Mutations in a minibinder directed at ribosomal silencing factor RsfS

The site on ribosomal silencing factor RsfS poses a mixed chemical problem. Aliphatic and aromatic side chains lie beside carboxylates and polar loops, so a binder must cover nonpolar surface without leaving buried polar groups unpaired. The binder here is a helical protein of 65 residues.

Target sequence: MTGKLQTVVDAIESKKAKGILVLDFQGESSLCDYAVICTGSSNRNIQAITDEVDKKIRESGEIRLGIEGYDEAKWVLVDLDDIVVHIMDEETRDYYKLEVLWNEAKEIIKR

Starting binder sequence: MSEFRRKLNKIADEILEALENGIYDLEEGLEVLAEKVREEFGEGADPIIYLYASRVANEWERRRQ

Backbone model:
């Protein structure tokens, strides 16, 4: 696992994210190399997870391209270029089922 | 669903082609992208729209240089 990916996983774990899933697209996706998907327990927890990911990525000297969905905090996307992080409430995650959408990717972490 | 992913990639490819042919400028192209993705995913899909829009914008900038 790359140091950047480990930084992301550590950040979301430190803020009590649940259902952590890391998908490795094995170079087969033009969107990203890895998708990180997790569930936050509330809007504030989702924002806290997002803030921690952004902070740790910035401190490590890595580039963050964008954050979408922060204010509503139902589905926040953090674009880190080769890694895309999805921080979702339980209802939204159950509705969109991103792990089914991308079921051809290799699951390398599932907690 | 892999069919769903193919539809998204097709939308992105169509927008890139329209940009290349001068049918849209970038802002217009990204608006059309958003409309087409909402038709497929519904109103809650803003994060996936932003992801695809970001990748289309990046690829368009690469082609211009």
């Amino acid at each position: 696992m790359t140091g950047k990916l480990q930084t992301v996983v550590d950040a979301i774990e430190s803020k009590k994210a649940k259902g952590i899933l890391v998908l490795d697209f094995q170079g087969e996706s033009s969107l990203c190399d890895y998708a990180v998907i997790c569930t936050g327990s509330s809007n504030r927890n989702i924002q806290a997870i997002t803030d921690e990911v952004d902070k740790k990525i910035r401190e490590s000297g890595e580039i963050r391209l964008g954050i979408e969905g922060y204010d509503e905090a139902k589905w926040v996307l953090v674009d880190l270029d080769d890694i895309v992080v999805h921080i979702m409430d339980e209802e939204t995650r159950d509705y969109y089922k991103l792990e089914v959408l991308w079921n051809e990717a290799k699951e390398i972490i599932k907690r | 669903m892999s069919e769903f992913r193919r539809k998204l990639n097709k939308i992105a490819d169509e927008i890139l082609e329209a940009l290349e042919n001068g049918i849209y400028d970038l802002e217009e192209g990204l608006e059309v992208l958003a409309e087409k993705v909402r038709e497929e995913f519904g109103e809650g899909a803003d994060p996936i729209i932003y992801l695809y829009a970001s990748r289309v914008a990046n690829e368009w900038e690469r082609r211009r240089q």

All structures and binding outcomes below are computed predictions, with no affinity measurements behind them. Each design is made from, and compared with, the working design, which is the best so far and initially the starting sequence. Mutations always refer to the binder.

Design 1. R5Q, Y50T and R55V are combined. In helix 1, R5 contacts target W102 and forms a salt bridge with E104. In helix 3, Y50 rests against target E68, while R55 touches target L31, pairs with D79 and hydrogen-bonds to the backbones of L31 and D81. Predicted binding is reduced, and the binder has no reliable placement. Lost salt bridges may contribute, but the mutations cannot be judged separately.

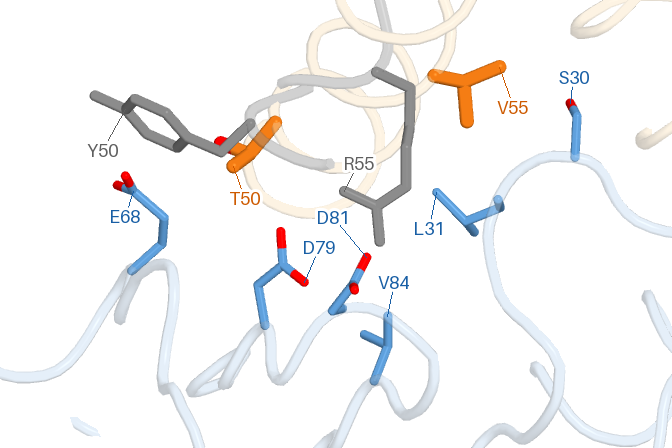
R55V and Y50T near target L31, E68, D79 and D81, with old side chains gray, new ones orange and target residues blue. These views use one predicted model apiece and draw its polar contacts as dashes; a bond that most other predictions lack is treated as absent in the text.

Design 2. L51V shortens a helix 3 side chain that lies against target L31, L77 and V84. The predicted effect is negative, and the binding mode becomes uncertain. In this background, the interface may depend on leucine's reach into the nonpolar patch.

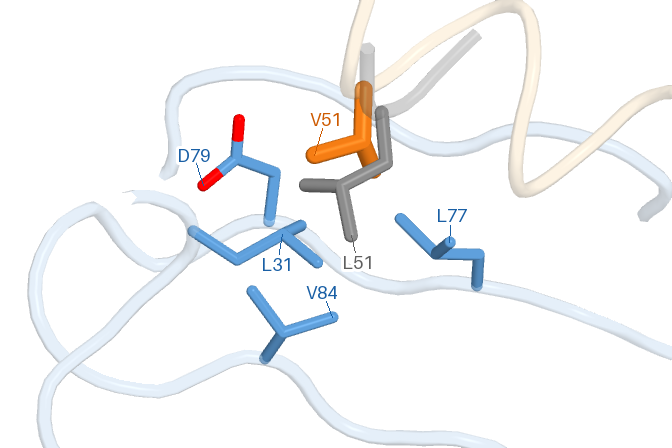
L51V beside target L31, L77, D79 and V84.

Design 3. G44S accompanies L51E and R55Q. Loop residue G44 hydrogen-bonds through its backbone to target Y96, L51 covers the aliphatic patch, and R55 pairs with target D79. Predicted affinity is lower. No dependable complex emerges; placing a carboxylate on nonpolar surface near D79 while removing a positive charge is one plausible cause.

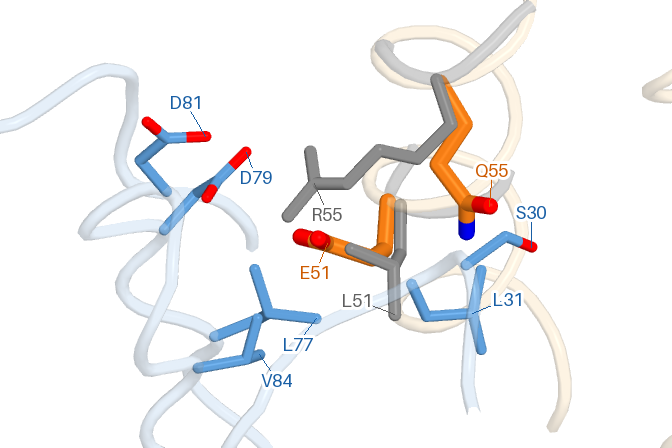
R55Q and L51E, overlaid on the earlier design's pose, near target L31, L77, D79 and D81.

Design 4. The mutations are I48L, Y50E and R55V, all in helix 3. I48 touches target W75 and W102, Y50 meets target E68, and R55 engages target L31, D79 and D81. The result is a predicted loss, with the geometry unresolved. A more negative helix could be repelled by this acidic surface, although no mutation is isolated.

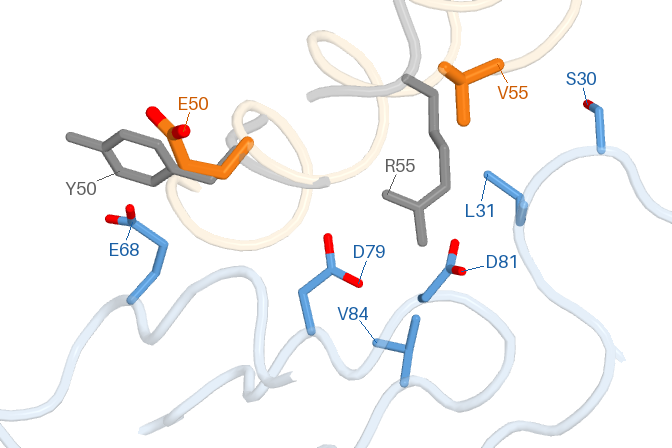
R55V and Y50E near target L31, E68, D79 and D81.

Design 5. R5E, N9R and A45W are introduced together. R5 contacts target W102 and E104, N9 in helix 1 has no consistent partner, and loop residue A45 makes a backbone hydrogen bond to target Y96. The predicted gain is large, and this becomes the working design. W45 lies against target W75, Y96 and L101. E5 hydrogen-bonds to target S29 and touches W102, which binder F4 now also reaches, while R9 finds no steady partner. Burial of the indole among nonpolar side chains probably helps, but the gain belongs to the combination.

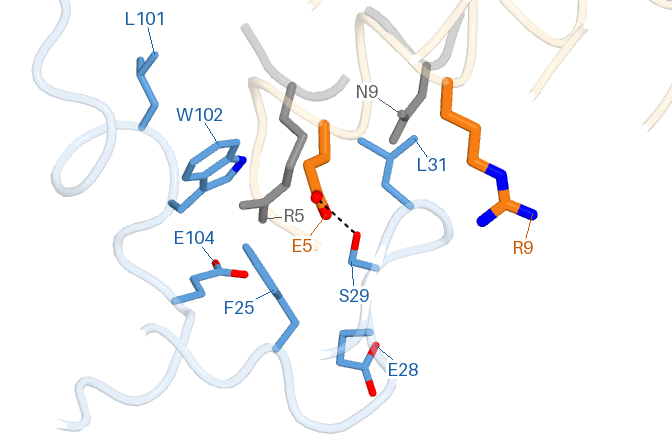
R5E and N9R with target S29, L31, W102 and E104.

Design 6. R55K replaces the arginine that pairs with target D79 and bonds to the L31 and D81 backbones. The mutation is expected to reduce affinity. Lysine retains the salt bridge and the L31 contact but loses the backbone hydrogen bonds, suggesting that the branched guanidinium group supplies more than charge.

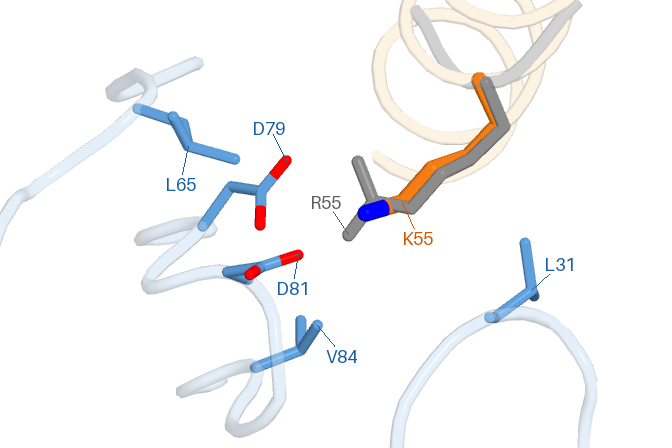
R55K near target L31, D79 and D81.

Design 7. E5Q, W45S and Y50R are combined. E5 contacts target S29 and W102, W45 meets target W75, Y96 and L101, and Y50 covers target G66, E68 and L77. Predicted affinity is much lower, and the binder cannot be placed with confidence. Removing large aromatic surfaces is a likely contributor.

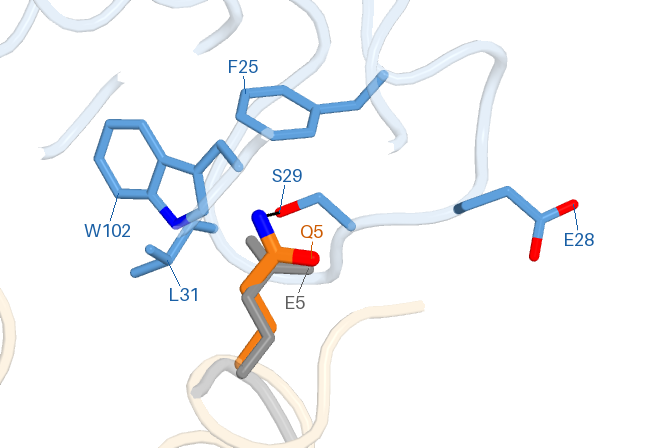
E5Q beside target F25, S29 and W102.

Design 8. L51V is now made in the design 5 background, where leucine still touches target L31, L77 and V84. Predicted binding is improved, and V51 joins the working design. Valine keeps L31 and L77 but gives up V84, so the contacts alone do not explain the gain. The contrast with design 2 suggests that a compact residue suits this position only when the interface is better supported elsewhere.

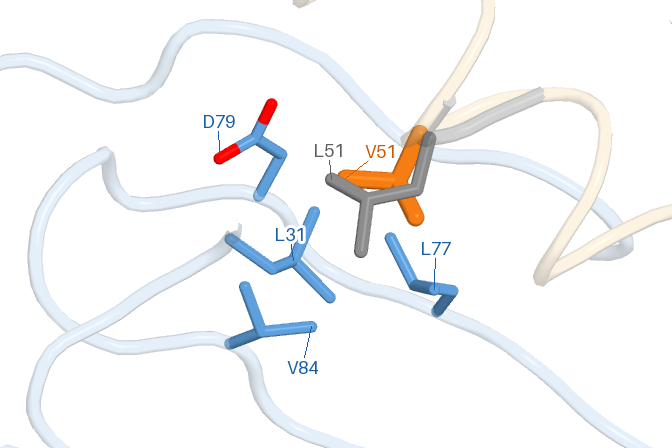
L51V among target L31, L77, D79 and V84.

Design 9. V51F enlarges the side chain facing target L31 and L77. The predicted effect is strongly negative. Phenylalanine additionally reaches target D79 and V84, and binder E5 gains contacts with S30 and L31. However, binder E5, Y50 and R55 lose packing against target W102, G66 and L31, respectively. The ring may wedge the helices out of their preferred position.

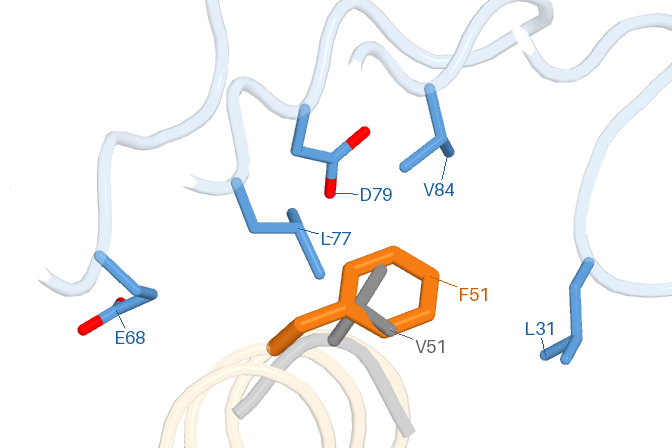
V51F near target L31, L77, D79 and V84.

Design 10. S2M accompanies W45M and Y50T. S2, near the N terminus, hydrogen-bonds to the backbone of target L101. W45 now contacts target W75, Y96, L98 and L101, and Y50 covers target G66, E68 and L77. A large predicted loss follows, with no trustworthy binding geometry. As in design 7, lost aromatic packing may be responsible, though individual effects are unresolved.

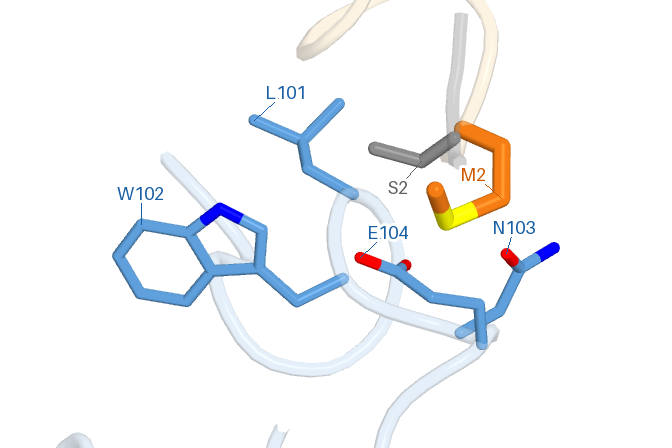
S2M, overlaid on the earlier design's pose, near target L101, W102 and E104.

Design 11. W45V alone replaces the indole that spans target W75, Y96, L98 and L101. Predicted binding is sharply reduced. Valine touches only Y96, and a new backbone hydrogen bond from binder S2 to target E104 does not compensate. This single mutation supports an anchoring role for W45.

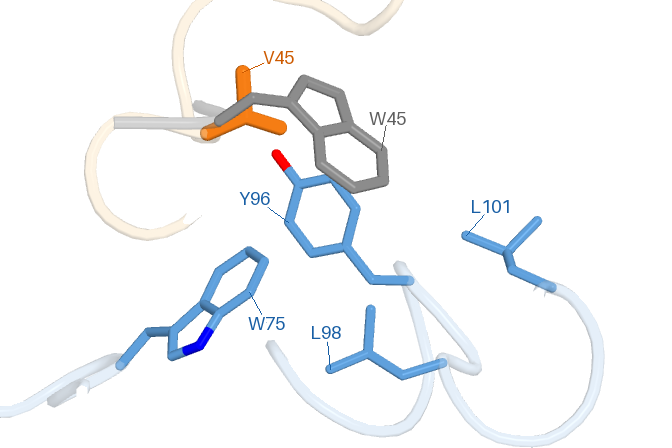
W45V beside target W75, Y96, L98 and L101.

Design 12. W45I substitutes isoleucine for the tryptophan in the same aromatic and leucine cluster. Predicted affinity is far lower. Isoleucine reaches target W75 and Y96 and makes a backbone hydrogen bond to Y96, while binder S2 again bonds to E104. Target L98 and L101 are lost as partners at this position, so hydrophobicity without the indole's breadth appears insufficient.

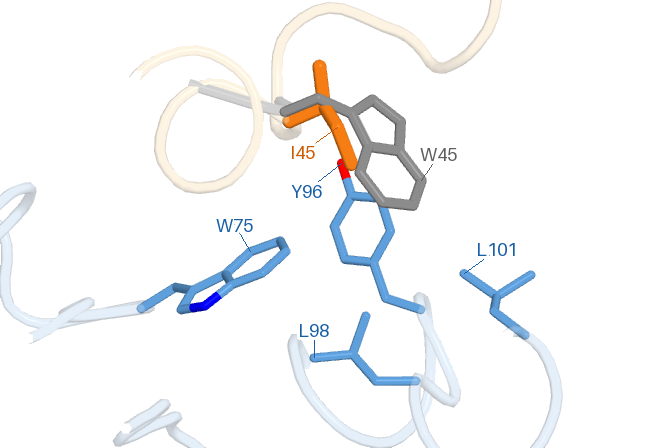
W45I beside target W75, Y96, L98 and L101.

Design 13. E5H replaces a glutamate that both touches and hydrogen-bonds to target S29 and W102. The predicted effect is negative. Histidine keeps the S29 bond and adds contact with target F25, but no longer hydrogen-bonds to W102, and binder R55 loses its packing against L31. A carboxylate may be the better acceptor for the target's indole NH.

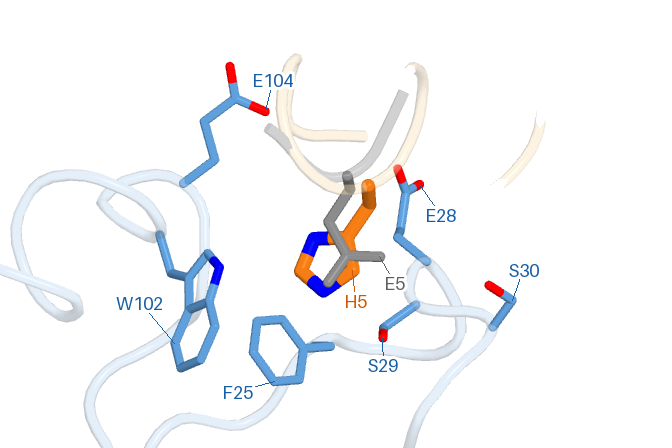
E5H near target F25, S29 and W102.

Design 14. A12K places a long, charged side chain at a helix 1 position with no regular target contact. Predicted binding is essentially unchanged, and the working design keeps A12. Lysine only grazes target S30, while binder V51 gains contact with D79. Position 12 is probably too peripheral to contribute much.

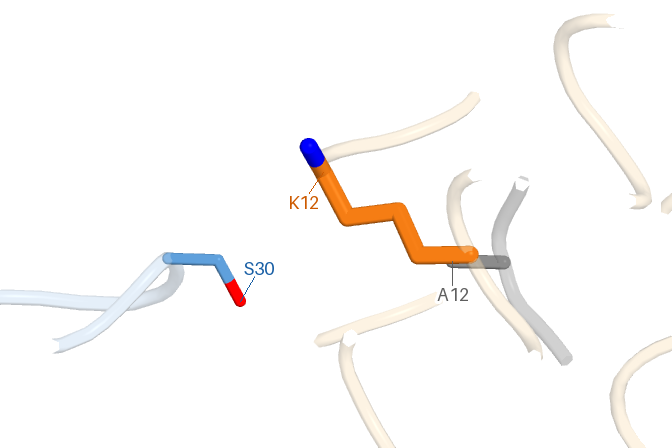
A12K near target S30.

Design 15. Y52F removes the hydroxyl from a helix 3 ring that rests on target L31. The mutation is expected to enhance affinity and enters the working design. F52 retains the L31 contact, the backbones of binder M1 and S2 gain hydrogen bonds to target E104, and E5 bonds to the backbone of target S30. A less polar ring may suit the leucine, although its link to the distant bonds is unclear.

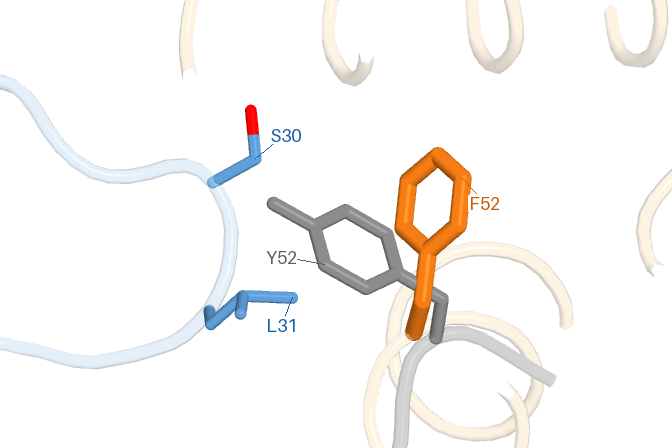
Y52F beside target S30 and L31.

Design 16. Y50F removes the hydroxyl from the ring that now lies over target G66 and E68. The predicted effect is about neutral, and Y50 is retained. Phenylalanine adds contacts with target I67 and L77, but binder D46 comes close to the like-charged target E68. Extra packing and repulsion may offset each other.

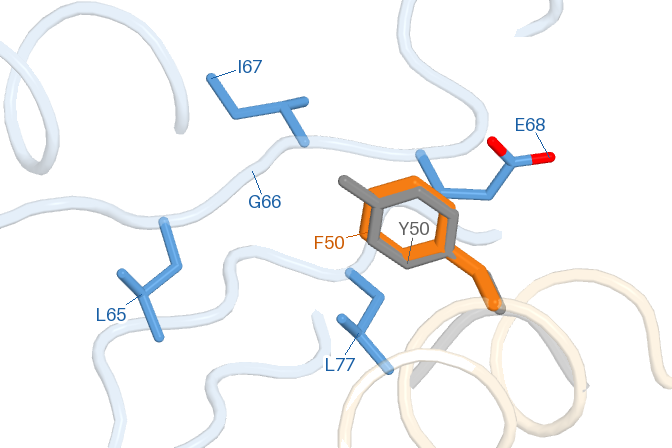
Y50F near target G66, I67, E68 and L77.

Design 15 is the best overall. It carries R5E, N9R, A45W, L51V and Y52F, has a confidently modelled interface, and is predicted to bind far better than the starting sequence.

Final binder sequence: MSEFERKLRKIADEILEALENGIYDLEEGLEVLAEKVREEFGEGWDPIIYVFASRVANEWERRRQ

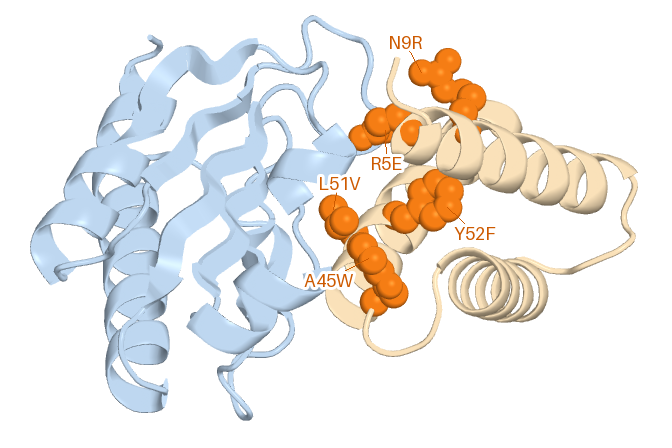
The final complex, with the target pale blue, the binder pale orange and side chains that differ from the start as orange spheres.

For this target, the predictions favor tryptophan at binder position 45, spanning target W75, Y96, L98 and L101. Binder F4, P47 and I48 extend the nonpolar face, although none is tested alone. In this setting, compact valine is preferred at 51, against target L31 and L77, and phenylalanine at 52, while either tyrosine or phenylalanine serves at 50. At the polar edges, the predictions favor glutamate at 5, bonding to target S29, S30 and W102, and arginine at 55, engaging target D79 and the nearby backbone. They disfavor smaller aliphatic residues at 45, a bulky ring at 51, and replacements at 5 or 55 that sacrifice hydrogen bonds, even when charge is conserved.